Q: The target is a YfiR family protein from Marinilabiliaceae: MLQKQLLIFLLGLVSFGTAAQEENYISLYLFNFTRYIEWPEERRSGNFVIEVLGHTSVYEKLKEITAGKKVGNQPIIVRNYMSASEVQSPHIMFVGHWQSRQMPEVLEKLEGKSVLLVTEKEGMIEQGAVINFVIRGGKISFEYSKANAEKRNLSVSARLEQMGTSK

The starting binder is a nanobody, numbered sequentially along its chain: QVQLVESGGGVVQPGRSLRLSCAASGFTISSNDMGWYRQAPGKQRELVASINKIIGFPYYADSVKGRFTISRDNSKNTMYLQMNSLKPEDTAVYYCAKLRFEGYHERADVWGQGTQVTVSS

Predicted complex (target, then binder):
């Protein structure tokens, strides 16, 4: 029993160390943004919805870390899909790197909505993302646009502004 | 029993440095959001620096940014505040705190007793 568990653990570390660390950090950042961003009053009843376009491993980790948790009184719900046609009305929309070409449809479906739009590909802030993850040398950081947050009626704390790079 | 104990305060001349320590017991510093606050005579207690438990990125008040550095030593369960280029306006009682987020608001839920820092010529 112990030998098998140790072997599985060692293989998991070797096989997925860097990738698992990045996905773990992305999911932790997504959950922790709820601490630093305030949605308007009309978005504070019912469920708090996080939608993930692509990047299934981020979805699975995010589901794990948010299980049974709330934002204020709102139970957290996480959804995953591969097509922007399935976008609904989330509080947080994460667009995976490989689905970035679907950004125009995501933007159309989220037009005028108070949504934290998060991406992970260079140039997405200029297209309307509020937050864009940057992974360089195995380290994760993010770009942040106050203007794009304000256009979506999101209030952002000074703490988040210091965690990222303003654009 | 959850407890925070500050040390390292004292009287120093302007331009000098001090390092404050905050030893924690009853909980793990690396598993919690932590912060340093200060209260000058006649003023409200203000957040000086904080560190996020998971991301590890520090926050600094504008008045200390570039001069103060928050850090932690997980093996000693201790948080530090390195204070460089001290000014008379940094004179205050410094408190470490365990932080908790309730919805969109940060609150200190455990305080240390404080350590006095006096910067005078």
């Amino acid at each position: 029993m112990l030998q098998k568990q140790l072997l599985i653990f060692l293989l998991g570390l070797v096989s997925f160390g860097t990738a698992a660390q990045e996905e773990n950090y992305i999911s932790l950042y997504l959950f922790n943004f709820t601490r630093y961003i305030e949605w308007p009053e009309e978005r504070r009843s019912g469920n708090f919805v996080i939608e993930v376009l692509g990047h299934t491993s981020v979805y699975e980790k995010l589901k794990e870390i948010t299980a049974g948790k709330k934002v204020g009184n709102q139970p957290i719900i996480v959804r995953n899909y591969m097509s922007a046609s399935e976008v609904q009305s989330p509080h947080i929309m994460f667009v995976g790197h490989w689905q970035s070409r679907q950004m125009p449809e995501v933007l159309e479906k989220l037009e005028g909505k108070s949504v934290l739009l998060v991406t992970e590909k260079e140039g997405m802030i200029e297209q309307g993302a509020v937050i864009n993850f940057v992974i360089r040398g195995g380290k994760i950081s993010f770009e942040y646009s106050k203007a794009n947050a304000e256009k979506r009626n999101l209030s952002v704390s000074a703490r988040l502004e210091q965690m990222g790079t303003s654009k | 029993q959850v407890q925070l104990v500050e040390s390292g305060g004292g009287v120093v001349q302007p331009g000098r440095s001090l390092r404050l320590s905050c030893a924690a017991s009853g909980f793990t510093i690396s598993s919690n959001d932590m912060g340093w606050y200060r209260q000058a005579p006649g003023k409200q207690r203000e957040l000086v620096a904080s560190i996020n438990k998971i991301i590890g990125f520090p926050y600094y008040a504008d008045s200390v940014k570039g001069r103060f550095t928050i850090s932690r030593d997980n093996s000693k369960n201790t948080m530090y505040l390195q204070m460089n280029s001290l000014k008379p306006e940094d004179t205050a009682v410094y408190y470490c705190a365990k932080l908790r987020f309730e919805g969109y608001h940060e609150r200190a839920d455990v305080w240390g007793q404080g350590t006095q820092v006096t910067v005078s010529s």

A: All structures and binding effects here are computed predictions, not experimental findings.

Q: Is the Y104D candidate predicted to be the better binder?

A: No, it is predicted to be worse. In the binder's CDR3, Y104 rests against target I37, E38, W39 and V71. Aspartate yields no reliable pose, so its contacts are unknown, but losing the ring and placing a negative charge near target E38 may both hurt. The starting design remains the template.

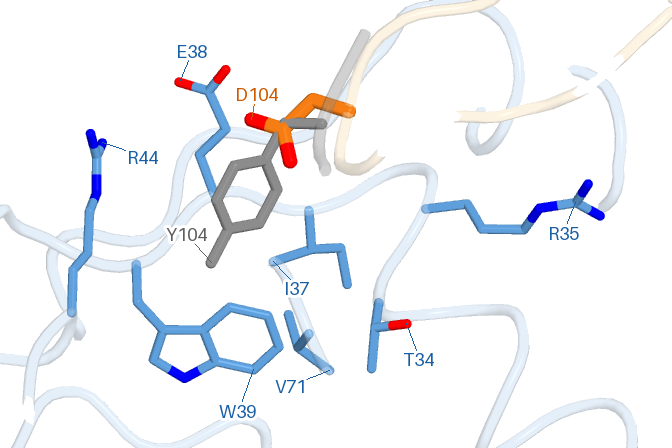
Y104D near target I37, E38, W39 and V71, with the old side chain gray, the new one orange and target residues blue. The close-ups each come from a single predicted structure, whose polar contacts are dashed; some don't hold up in repeat predictions, and the text doesn't count them.

Q: True or false: with N52I, the binder no longer binds as well as the template.

A: True, it is predicted to bind less well. N52 in CDR2 hydrogen-bonds to target Y36, while the isoleucine candidate cannot be placed with confidence. A branched hydrocarbon probably suits this polar spot poorly, and N52 stays.

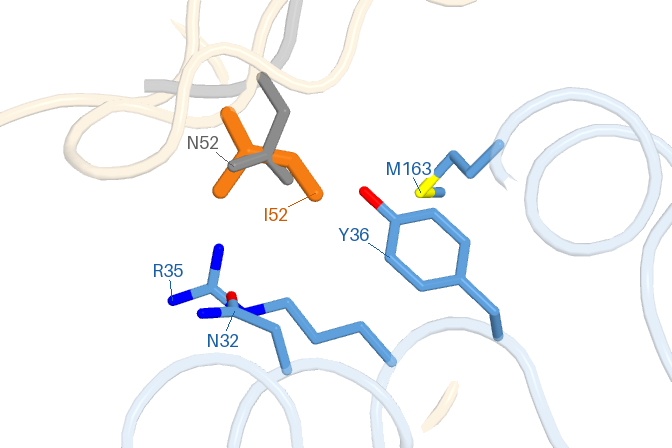
N52I beside target N32, R35, Y36 and M163.

Q: Does I55L strengthen or weaken the complex?

A: It strengthens the modelled complex and joins the template. In CDR2, I55 touches target Y29 and M163. Leucine keeps Y29 and trades M163 for Y25, L28 and N32, while binder F57 also gains contact with Y29. Branching farther from the backbone may help it lie along this target helix.

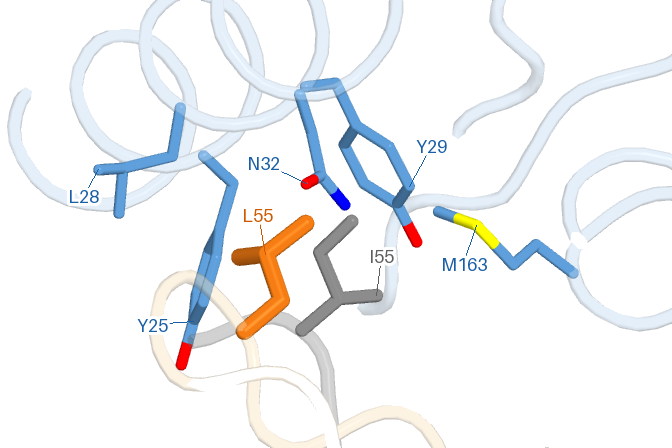
I55L among target Y25, L28, Y29, N32 and M163.

Q: Can you tell me whether H105Y damages the interface?

A: Yes, predicted binding suffers, so H105 stays. Neither side chain at this CDR3 position makes a lasting contact with the target, which leaves the loss unexplained.

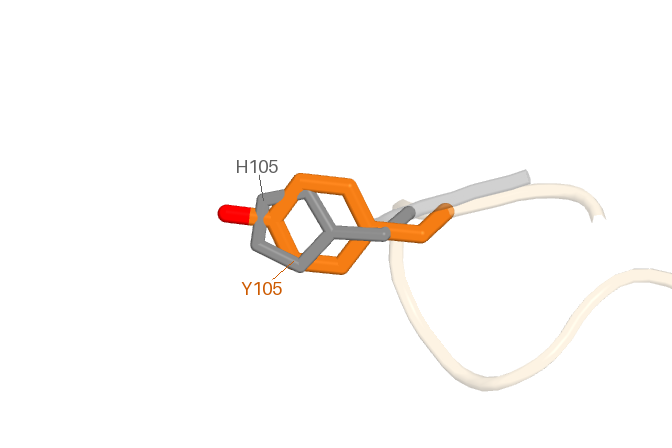
H105Y, with no target residue close enough to draw.

Q: Does L99I hurt or help binding?

A: It hurts in the prediction, and the template keeps L99. This CDR3 residue has no stable target contact as leucine or isoleucine, so the contacts offer no reason.

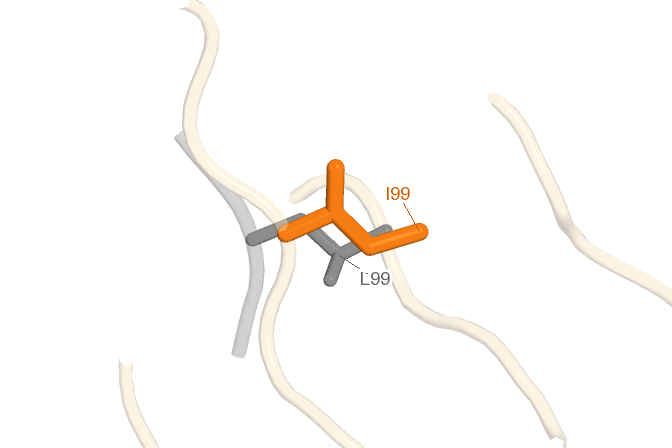
L99I, with no target residue within drawing range.

Q: What's the binding verdict on N52D?

A: Favorable: stronger predicted binding, so the template now carries N52D/I55L. Going into this substitution, binder N52 hydrogen-bonds to target N32 and Y36, and aspartate keeps those partners. It has nearly the same shape but a negative charge, which may strengthen the bonds or complement nearby target R35.

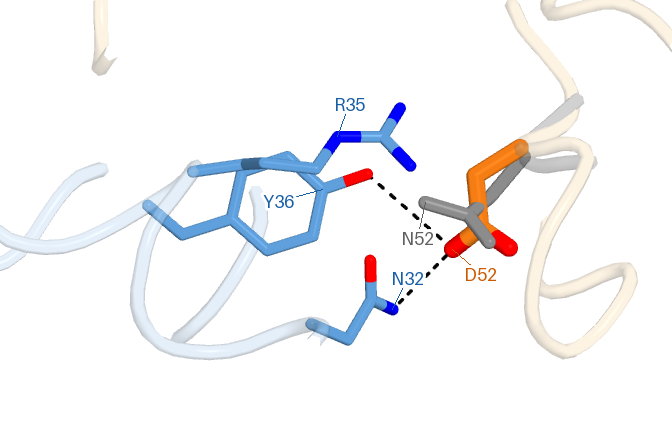
N52D beside target N32, R35 and Y36.

Q: Is the Y104H candidate predicted to bind better?

A: No, worse, and Y104 stays. In this template the tyrosine lies against target E38 and R44 and hydrogen-bonds to R44. Histidine touches I37 and E38 but loses R44. Together with Y104D, this suggests that the site prefers a large aromatic side chain.

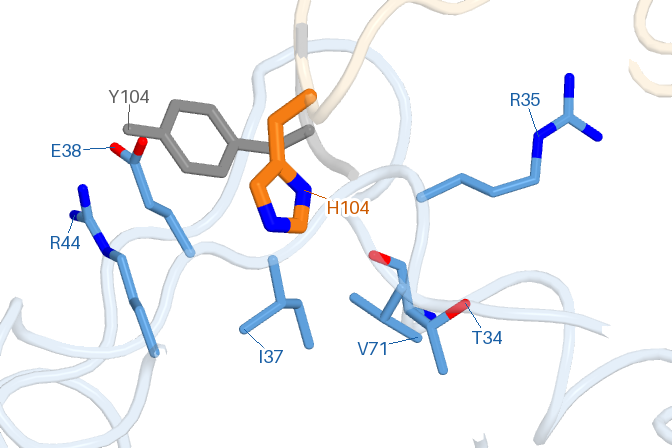
Y104H near target I37, E38, R44 and V71.

Q: True or false: with F101Y, the binder falls behind the template.

A: False, it is predicted to bind about as well. Either ring at this CDR3 position sits against target R35 and Y36. Tyrosine adds a hydrogen bond to target R159, and binder Y104 picks up target Y36 and S157. The new bond may only repay the cost of taking a hydroxyl out of water. The template is unchanged.

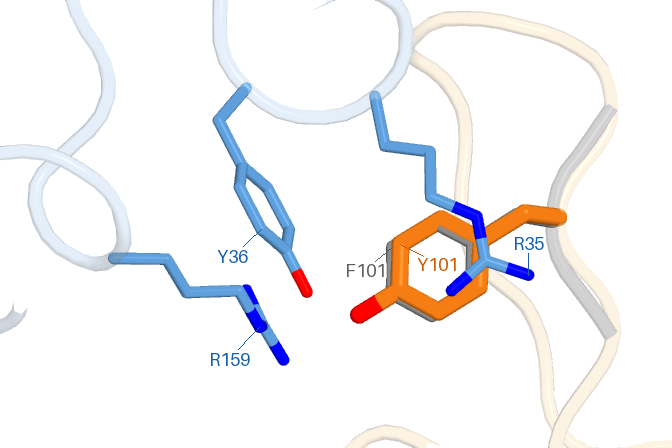
F101Y beside target R35, Y36 and R159.

Q: Does S50W strengthen or weaken the complex?

A: It weakens the modelled complex and is dropped. S50 in CDR2 hydrogen-bonds to target R159, whereas tryptophan presses against Y36 and R159 without that bond. Binder F57 gains target Q162, but binder L55 loses target Y25 and binder Y59 loses target A158. The bulky ring may push the interface out of position.

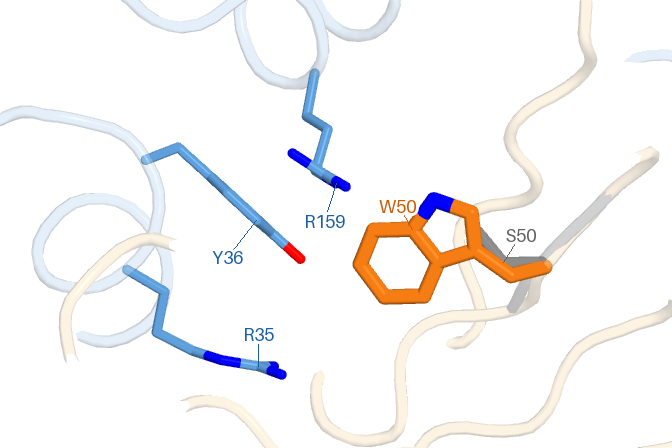
S50W near target R35, Y36 and R159, with the old binder laid onto the new pose.

Q: Would R107S damage the interface?

A: No, binding is expected to hold. Neither arginine nor serine at this CDR3 position engages the target consistently, which fits the neutral result. With no clear gain, R107 stays.

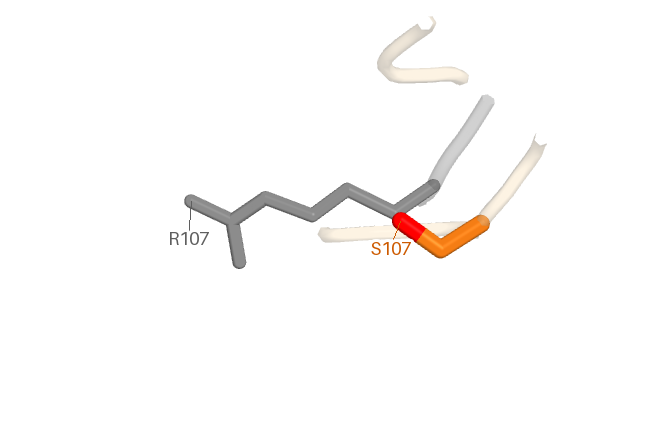
R107S, with the old binder overlaid on the new pose and no target residue near enough to show.

Q: Say whether L55Q hurts or helps binding.

A: It hurts predicted binding badly, and L55 stays. Glutamine still touches target Y25 and Y29 but gives up L28 and N32. It reaches target I140 and hydrogen-bonds to that residue's backbone and to Y29. Binder I54 loses target F31 while gaining Y25 and Y29, and binder D52 loses its hydrogen bonds to target N32 and Y36. The new polar bonds apparently cannot replace hydrophobic packing along the helix.

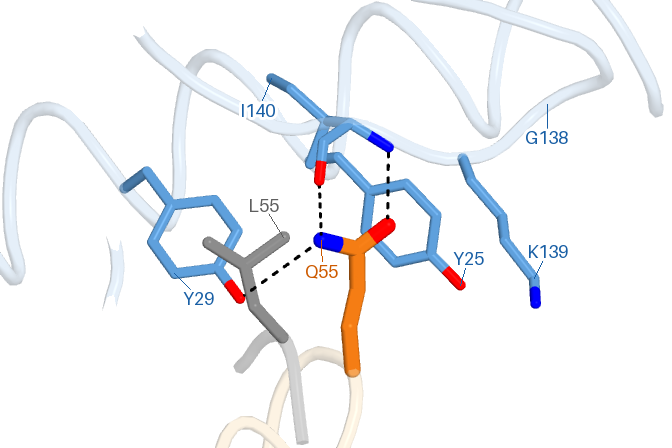
L55Q near target Y25, Y29 and I140, with the old binder laid onto the new pose.

Q: What's the verdict on the reversal, L55I?

A: Indifferent: no real change in predicted binding, so L55 remains. Isoleucine keeps target L28 and Y29 and exchanges Y25 and N32 for M163, while binder F57 gains target Q162. Leucine's earlier advantage does not show now that the binder carries D52. The bonds from D52 to target N32 and Y36 vanish here too, so their loss alone is unlikely to explain L55Q.

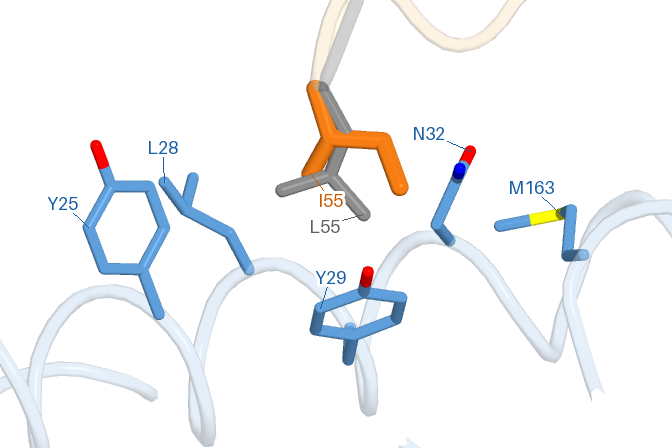
L55I among target Y25, L28, Y29, N32 and M163.

Q: Is the F101H candidate predicted to be the better binder?

A: Yes, it is predicted to be better, and it becomes the template. Histidine keeps phenylalanine's contacts with target R35 and Y36. Binder Y104 gains target Y36 and binder H105 forms a hydrogen bond to target E38, though binder D52 loses its bond to Y36. The smaller, more polar ring may let CDR3 settle more favorably.

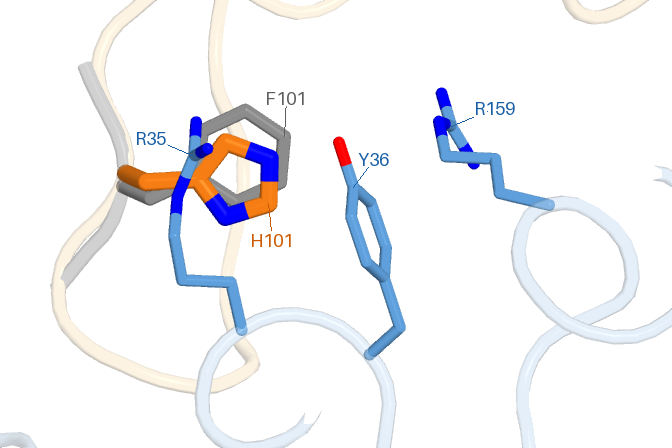
F101H beside target R35, Y36 and R159.

Q: True or false: on this template, R107S makes the binder bind less well.

A: False, computed binding is about the same. Again neither side chain holds a target contact, and R107 is kept.

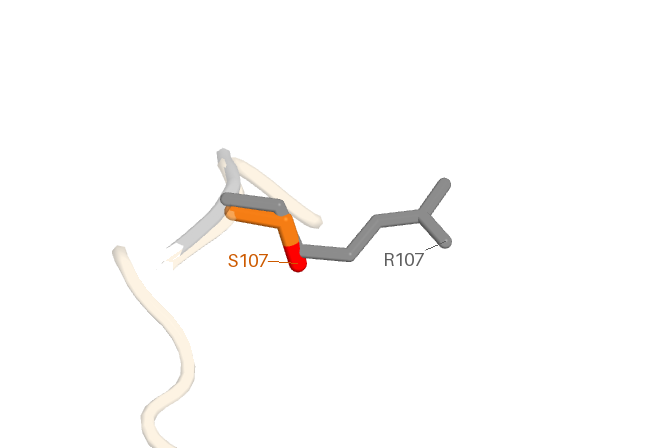
R107S, with the old binder superimposed on the new pose and no target residue in drawing range.

Q: Does H105Y strengthen or weaken the complex on this template?

A: It does neither in the prediction, so H105 stays. Histidine now hydrogen-bonds to target E38, and tyrosine both bonds to E38 and leans against it. Having a partner within reach may be why a substitution that was harmful earlier is tolerated here.

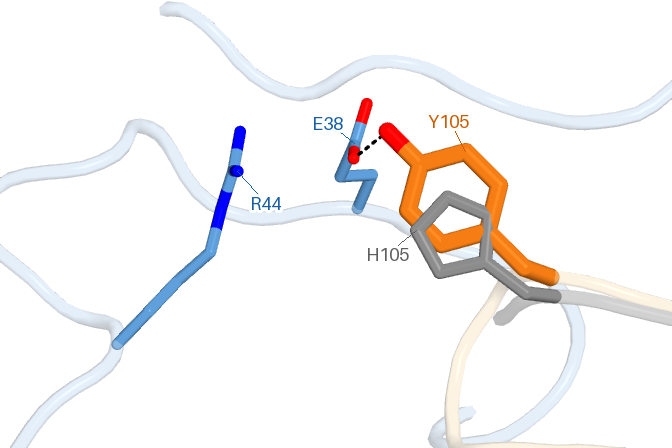
H105Y near target E38 and R44.

Q: Which design is best overall?

A: The N52D/I55L/F101H candidate, which has a confidently modelled interface and is predicted to bind far better than the start: QVQLVESGGGVVQPGRSLRLSCAASGFTISSNDMGWYRQAPGKQRELVASIDKILGFPYYADSVKGRFTISRDNSKNTMYLQMNSLKPEDTAVYYCAKLRHEGYHERADVWGQGTQVTVSS

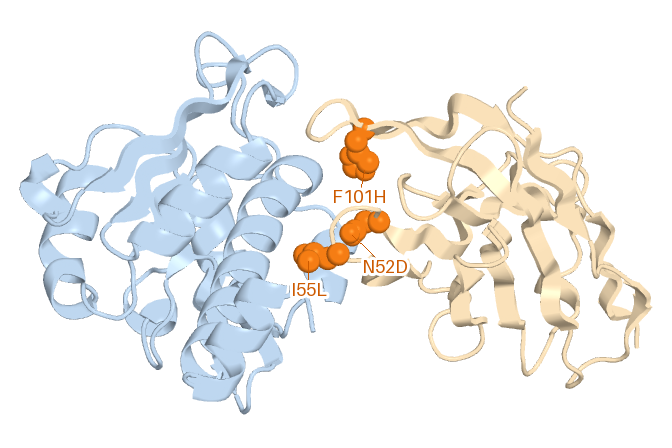
The whole final complex, with the target pale blue, the binder pale orange and the side chains of N52D/I55L/F101H as orange spheres.

Q: What does this target want from a binder?

A: The predictions favor hydrophobic CDR2 side chains, I54, L55 and F57, against the target's helical stretch from Y25 to R35, with F57 also reaching M163. Binder position 55 accepts leucine or isoleucine, and position 52 does best with aspartate near target N32. In CDR3, they favor a ring at 101 against target R35 and Y36, histidine being the best tried, and tyrosine at 104 across target Y36, I37 and E38.

Around these, binder D33 and E106 form salt bridges with target R35 and R159 respectively. Binder Y59 covers target A158, R159 and Q162, and Q162 also meets the binder's framework through K65 and the backbone of Y60. These binder positions, like 54 and 57, are untested by substitution, so their importance is inferred from contacts.

The predictions disfavor glutamine at binder position 55 most strongly, and also isoleucine at 52 or 99, tryptophan at 50, and aspartate or histidine at 104. Overall they favor modest changes of shape or charge that preserve the packing, and an added hydrogen bond alone is no assurance of a gain.